# Side-chain replacements in a minibinder against an ArsC family protein

Target, an ArsC family protein from Pseudomonadota: MITLYGIPNCATVKKARSWLDEHQQAYTFVNFKTDPPDEKLLQQWLDEAGADVLLNRKGTTWRKLSDEEKVAANTLSGAIALMQAHPSVIKRPVLVSQNRVSVGFQAEHYQSLFAFR

Starting minibinder, 86 residues: NNKSKEEILLDKLVEMILHPENFTTKETIEVVLEYLDNVDDIEDDDFEDIGKLLQKAEKIANDEDMKLLKKAIRKLQKKFEKFLAQ

This is the structural model for those sequences.
């Protein structure tokens, strides 16, 4: 089962969805602003990708955080709490396939994930 | 050390969100306009926060500021429409 997480209006998410459609890959899309990932799922993403890959530190959401909140996000529990409270700090898309987690979209990477199936 | 113009403007917008008492309505509108003129990739939450700034400014804008505010609102709407169409 392939699940793609993100925000539907993001350009990289649209590119990932178009790639999956063009390559006849069935998937479920989850809008993580309306259906925020639970703690167990975020734990999996952090274990697989790491916080530096998964956290989006560029936008106003990260910049509005207090210094204490930013420091707390250096812990596993703090990063999970932050992502649940503010899903916009999660880089997108997040692709989950066969317990593998991929963050962002690169066509070559997607091709390698599905080329041997 | 070397912040881009986008980063400087985004930090300024955040300061205006957190401490609106330190800025005039005109200053807020001008920074929003400059940000919109210089930034192509605006994130979903950034649109929401900029919209809230302009809504607050609209409630207290005088006649002089209103013309500039309407320009900022129109520009934000145009960029948001492009964002949704992607």
């Amino acid at each position: 089962m392939i699940t793609l997480y993100g925000i539907p209006n993001c350009a990289t998410v649209k590119k990932a969805r178009s790639w999956l459609d063009e390559h006849q890959q069935a998937y479920t899309f989850v809008n993580f602003k309306t259906d925020p990932p639970d703690e167990k799922l975020l734990q999996q993403w952090l274990d697989e990708a790491g916080a530096d890959v998964l956290l989006n530190r560029k936008g106003t959401t990260w910049r509005k955080l207090s210094d204490e909140e930013k420091v707390a996000a250096n812990t596993l529990s703090g990063a999970i709490a932050l992502m649940q409270a503010h899903p916009s700090v999660i880089k997108r898309p997040v692709l989950v396939s066969q317990n593998r987690v991929s963050v962002g979209f690169q066509a070559e990477h997607y091709q390698s994930l599905f080329a041997f199936r | 050390n070397n912040k881009s113009k986008e980063e400087i403007l985004l930090d300024k917008l955040v300061e205006m969100i957190l401490h609106p008492e330190n800025f005039t309505t005109k200053e807020t509108i001008e920074v929003v306009l400059e940000y919109l003129d210089n930034v192509d990739d605006i994130e979903d939450d950034d649109f929401e926060d900029i919209g809230k700034l302009l809504q607050k400014a609209e409630k207290i804008a005088n006649d002089e500021d209103m013309k500039l505010l309407k320009k900022a609102i129109r520009k934000l709407q145009k960029k948001f429409e492009k964002f949704l169409a992607q």

The site on the target included a loop and helix running from I7 to K15, a second such stretch from N56 to K64, and the nearby K33, S88 and R92. Lysines and arginines lay among small polar residues there. All structures and binding effects described here were computed, and none was measured.

Each design was built on the running best, initially the starting minibinder, and compared with it. Replaced positions always belong to the binder.

## Helices 1 and 3 and the end of helix 4

The first design combined L to D at position 18, in helix 1, with A to L at position 85, in helix 4. The old residues only grazed target K64 and K14, respectively. It ranked worse and was set aside. The binder could not be placed reliably on the target, and neither replacement can be blamed alone.

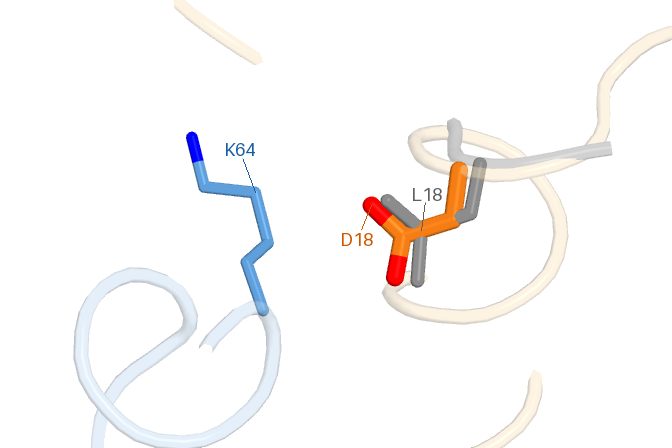
L to D at position 18 beside target K64, overlaid on the earlier pose, with the old side chain gray, the new one orange and the target residue blue. Dashes in these pictures mark polar contacts in a single prediction; the text counts only contacts that most of the models share.

Next came I to T at position 60, a helix 3 residue with no lasting target contact. The replacement was predicted to be neutral and was not kept. Threonine made no steady contact either. New packing elsewhere, of binder I17 on target T60 and binder E43 on target K58 and G59, brought no evident advantage.

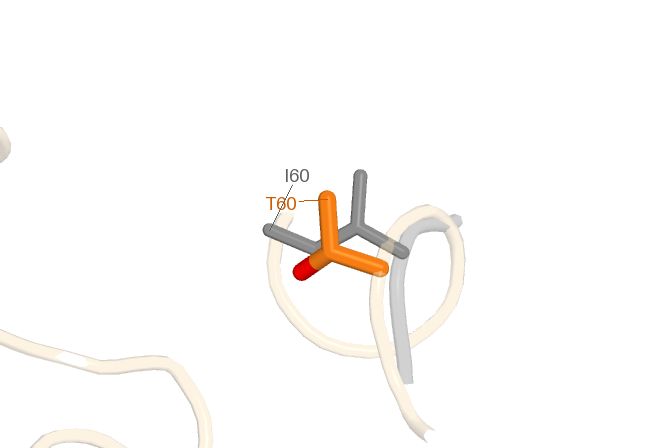
I to T at position 60, with the old binder overlaid on the new pose and no target residue near enough to draw.

Also in helix 3, D to E at position 45 was paired with A to L at position 57. D45 had formed a salt bridge with target K33 and hydrogen bonds to target T61 and S88, while A57 had no regular partner on the target. The design ranked about the same, so the running best stood. E45 kept the T61 bond and paired with target R92, perhaps trading one basic partner for another, and L57 stayed off the interface.

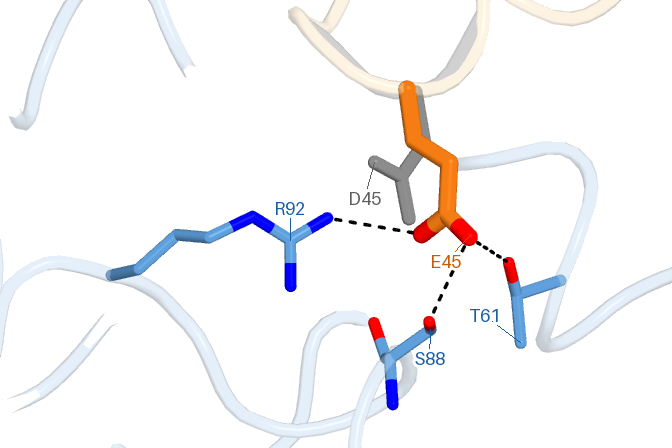
D to E at position 45 with target T61, S88 and R92, the old binder overlaid on the new pose.

Another design made E to Q at position 7 and D to W at position 49. E7 had brushed target R63, whereas D49 hydrogen-bonded to target T60 and formed a salt bridge with target K64. This was expected to be a weaker binder. No dependable pose emerged. Exchanging the paired carboxylate of D49 for a bulky ring is a plausible cause, though that replacement was not tried alone.

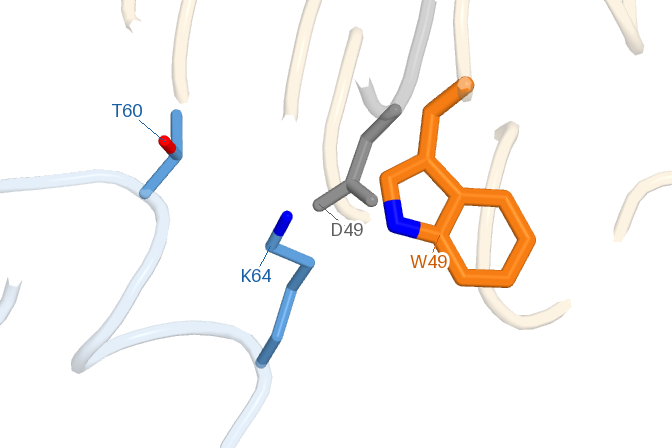
D to W at position 49 with target T60 and K64.

V to D at position 14 changed a helix 1 residue that rested against target T60, R63 and K64. It was predicted to be deleterious. The modelled complex was too uncertain to read, but valine probably suited the methyl group of threonine and the hydrocarbon stems of the basic residues better than a charge did.

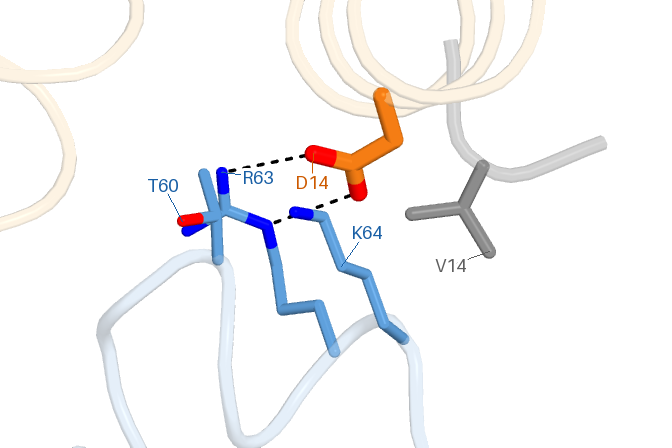
V to D at position 14 with target T60, R63 and K64.

## Position 83 and the charged side of helix 3

In helix 4, F to K at position 83 replaced a ring that lay against target N9. The design ranked far better and became the running best. K83 contacted target A11 and hydrogen-bonded through its backbone to target K15. Binder E43 also gained packing against target K58 and G59, and binder D44 a hydrogen bond to target T12. A flexible, polar side chain may have let the whole binder seat better.

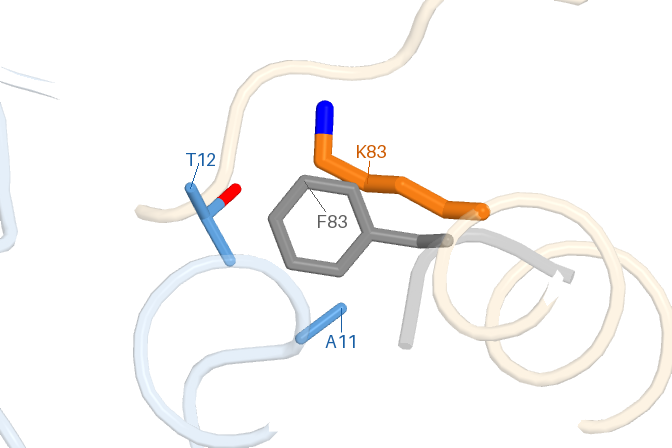
F to K at position 83 with target A11 and T12, the old binder overlaid on the new pose.

With K83 in place, E to L at position 48 changed a glutamate that formed a salt bridge with target K33. The replacement was expected to reduce affinity. Leucine only skimmed target I7, N9 and C10, apparently too little to repay the lost charge pair.

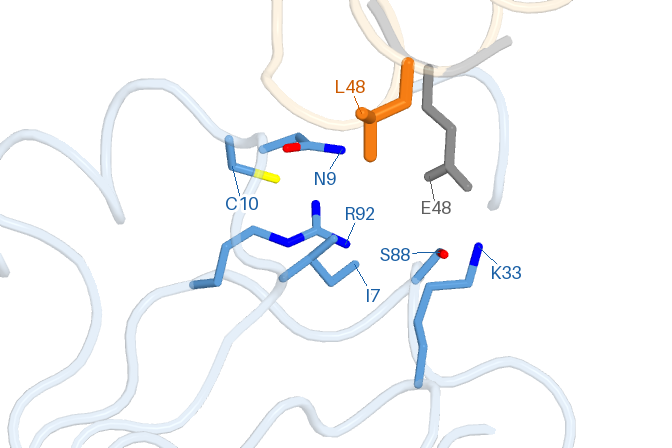
E to L at position 48 with target I7, N9, C10, K33, S88 and R92.

E to M at position 48 exchanged the same partner of target K33 for a flexible, unbranched side chain. It too ranked worse. Methionine made only glancing contact with target S88, and binder D45 lost hydrogen bonds to target N56 and the T61 backbone. Flexibility seemed no substitute for charge.

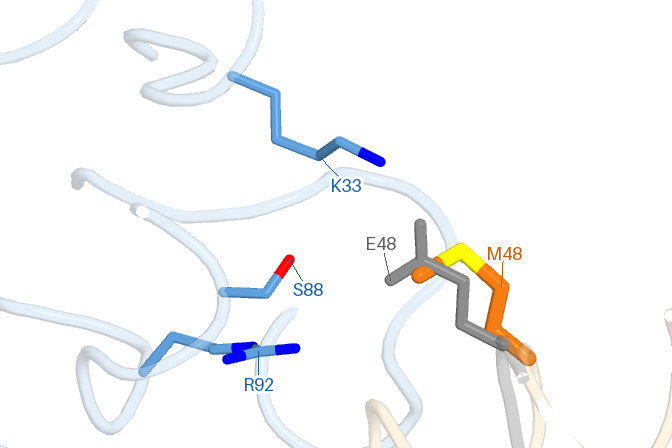
E to M at position 48 with target K33, S88 and R92.

One turn along the helix, K to E at position 52 reversed a positive charge that sat near target K33. This was predicted to be beneficial and was carried forward with K83. E52 had no steady contact of its own, but binder E48 gained a salt bridge with target R92. Relief of repulsion is the likely explanation, since charges interact without touching.

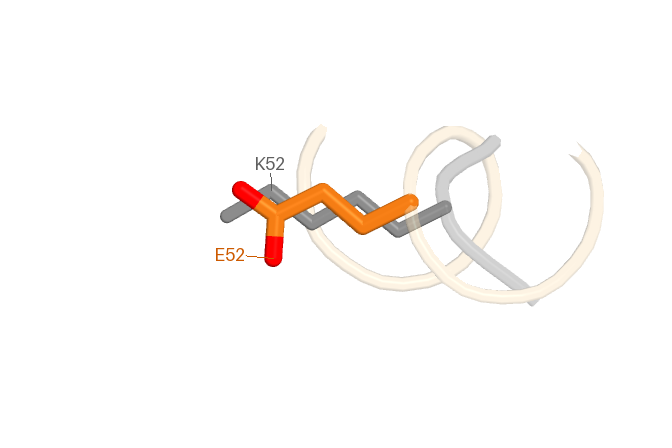
K to E at position 52, with no target residue near enough to draw.

E to H at position 48 followed, when the glutamate was hydrogen-bonding to target S88 and pairing with target R92. The design was expected to be a weaker binder. Histidine just reached target K33, and binder F80 lost contact with target C10. Being polar but mostly uncharged, it probably lacked the same thing as leucine and methionine, a negative charge.

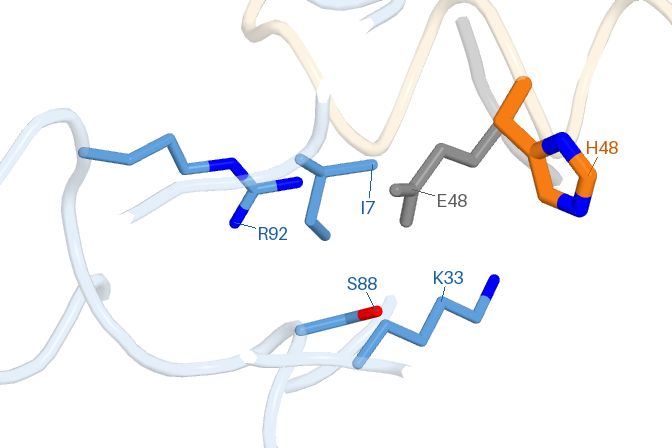
E to H at position 48 with target I7, K33, S88 and R92.

K to L at position 83 changed the residue that contacted target A11 and bonded to target K15. It ranked worse, so lysine stayed. Leucine retained the backbone hydrogen bond but not the A11 contact, and binder D46 lost packing against target G59 and T60. Together with the phenylalanine result, this suggested that a bulky hydrophobic group fitted poorly here.

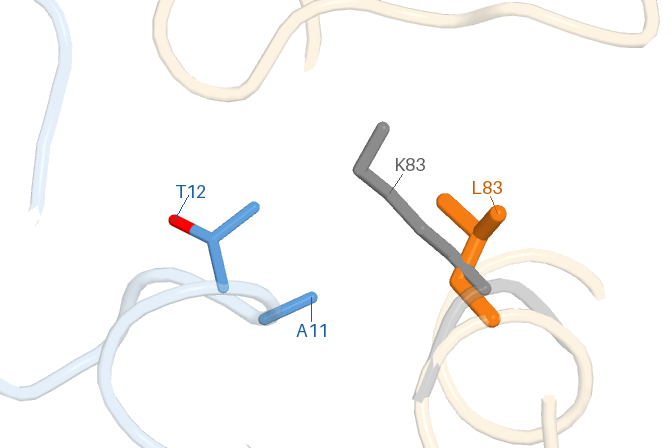
K to L at position 83 with target A11 and T12.

## The surfaces facing target T60 and A11

In helix 1, L to Y at position 10 came with L to E at position 18. The leucines had leaned on target R63 and K64, respectively. The pair was predicted to be strongly deleterious. Both new residues kept those partners, and Y10 also reached target T60. However, binder D11 lost its salt bridge with R63, and binder V14 lost contact with T60 and R63. The larger ring may have displaced its neighbours, although the two replacements were not separated.

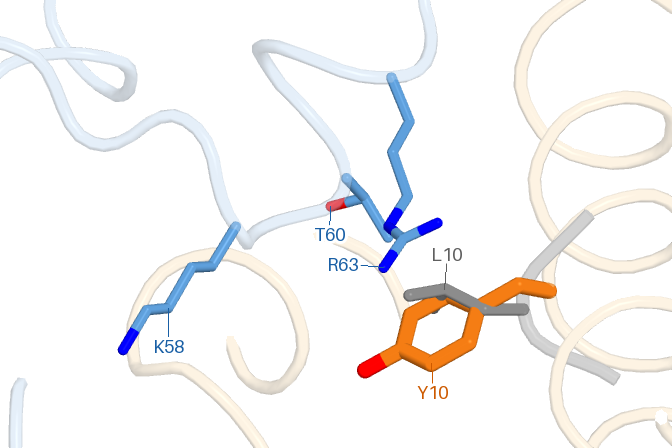
L to Y at position 10 with target K58, T60 and R63.

The next design joined V to D at position 14 with D to E at position 45. V14 had nestled against target T60, R63 and K64, while D45 touched target G59 and hydrogen-bonded to target N56 and T61. It ranked far worse. D14 formed a salt bridge with target R63, but binder D11 lost its own. E45 bonded to target T60 and T61, while binder E43 lost its hold on target N56 and G59. The earlier result for D14 alone made it the likelier cause, suggesting that a new salt bridge need not repay lost packing.

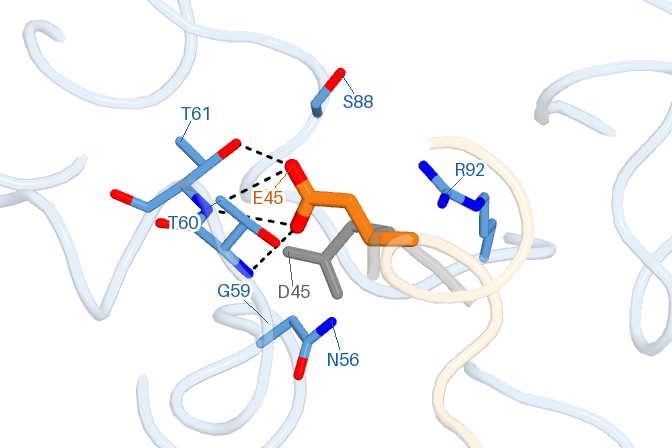
D to E at position 45 with target N56, G59, T60, T61, S88 and R92.

F to Q at position 80 replaced a helix 4 ring that spread over target N9, C10, A11 and K14. This was expected to reduce affinity. Glutamine scarcely met A11, and binder L84 lost its contact there too. The patch seemed to need a broad nonpolar surface.

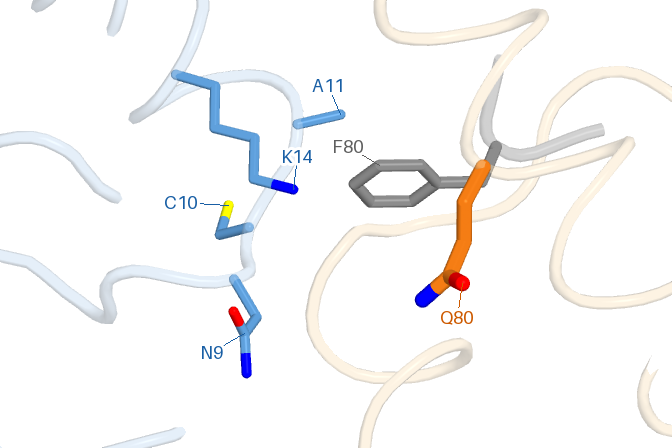
F to Q at position 80 with target N9, C10, A11 and K14.

D to N at position 45 put an amide in place of the carboxylate beside target N56, G59 and T61. The design ranked worse. N45 still hydrogen-bonded, to target T61, R92 and the S88 backbone, but binder E43 and L18 lost contacts. Among so many basic residues, the charge probably mattered beyond hydrogen bonding.

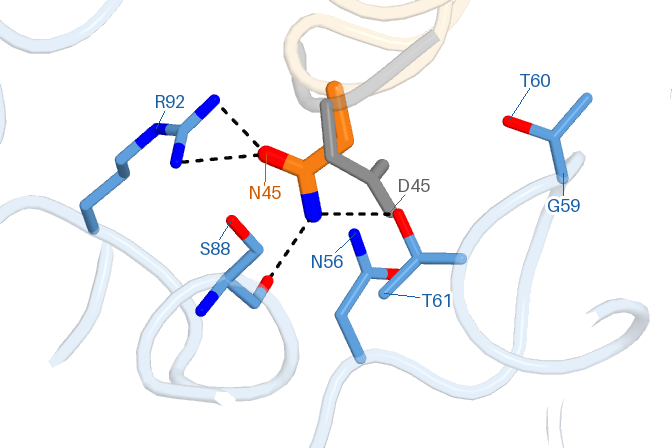
D to N at position 45 with target N56, G59, T60, T61, S88 and R92.

L to I at position 33, in helix 2, was combined with D to T at position 46, in helix 3. L33 had no steady target contact, whereas D46 lay against target G59 and T60 and hydrogen-bonded to the side chain and backbone of T60. The pair was expected to enhance affinity, and both were kept. T46 preserved those hydrogen bonds, binder D45 gained one to the target T60 backbone, and I33 stayed away from the target. Threonine may have fitted more snugly, but an effect of I33 on the fold cannot be excluded.

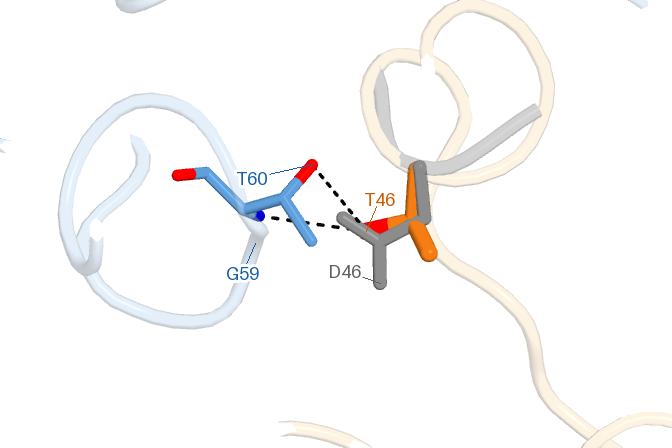
D to T at position 46 with target G59 and T60.

## The whole interface

The best design overall carried I33, T46, E52 and K83, and it ranked far better than the start, with a confidently predicted interface.

Its sequence: NNKSKEEILLDKLVEMILHPENFTTKETIEVVIEYLDNVDDIEDDTFEDIGELLQKAEKIANDEDMKLLKKAIRKLQKKFEKKLAQ

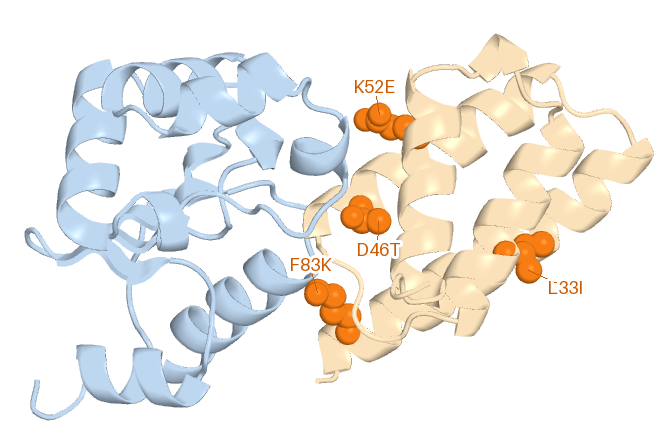
The final complex, with the target pale blue, the binder pale orange and side chains that differ from the start as orange spheres.

The predictions favored an acidic, hydrogen-bonding centre on the binder. E43 and D44 met target N56 and T12, respectively, and D45, T46 and D49 held target T60 and T61, with D49 also pairing with target K64. Binder E48 bridged to target K33 and R92. Nonpolar packing flanked this centre: binder L10, V14, I17 and L18 covered target R63 and K64, with binder E7 and D11 meeting the charge of R63, while binder F80 and L84 covered target A11 and K14. Position 83 did best with a flexible lysine.

The predictions disfavored removing the charge at positions 45 or 48, a positive charge at 52, a bulky hydrophobic residue at 83, and loss of the ring at 80. Although the site was basic, every design that put an acid at 14 or 18 ranked worse, so the favored pattern kept those packing positions hydrophobic.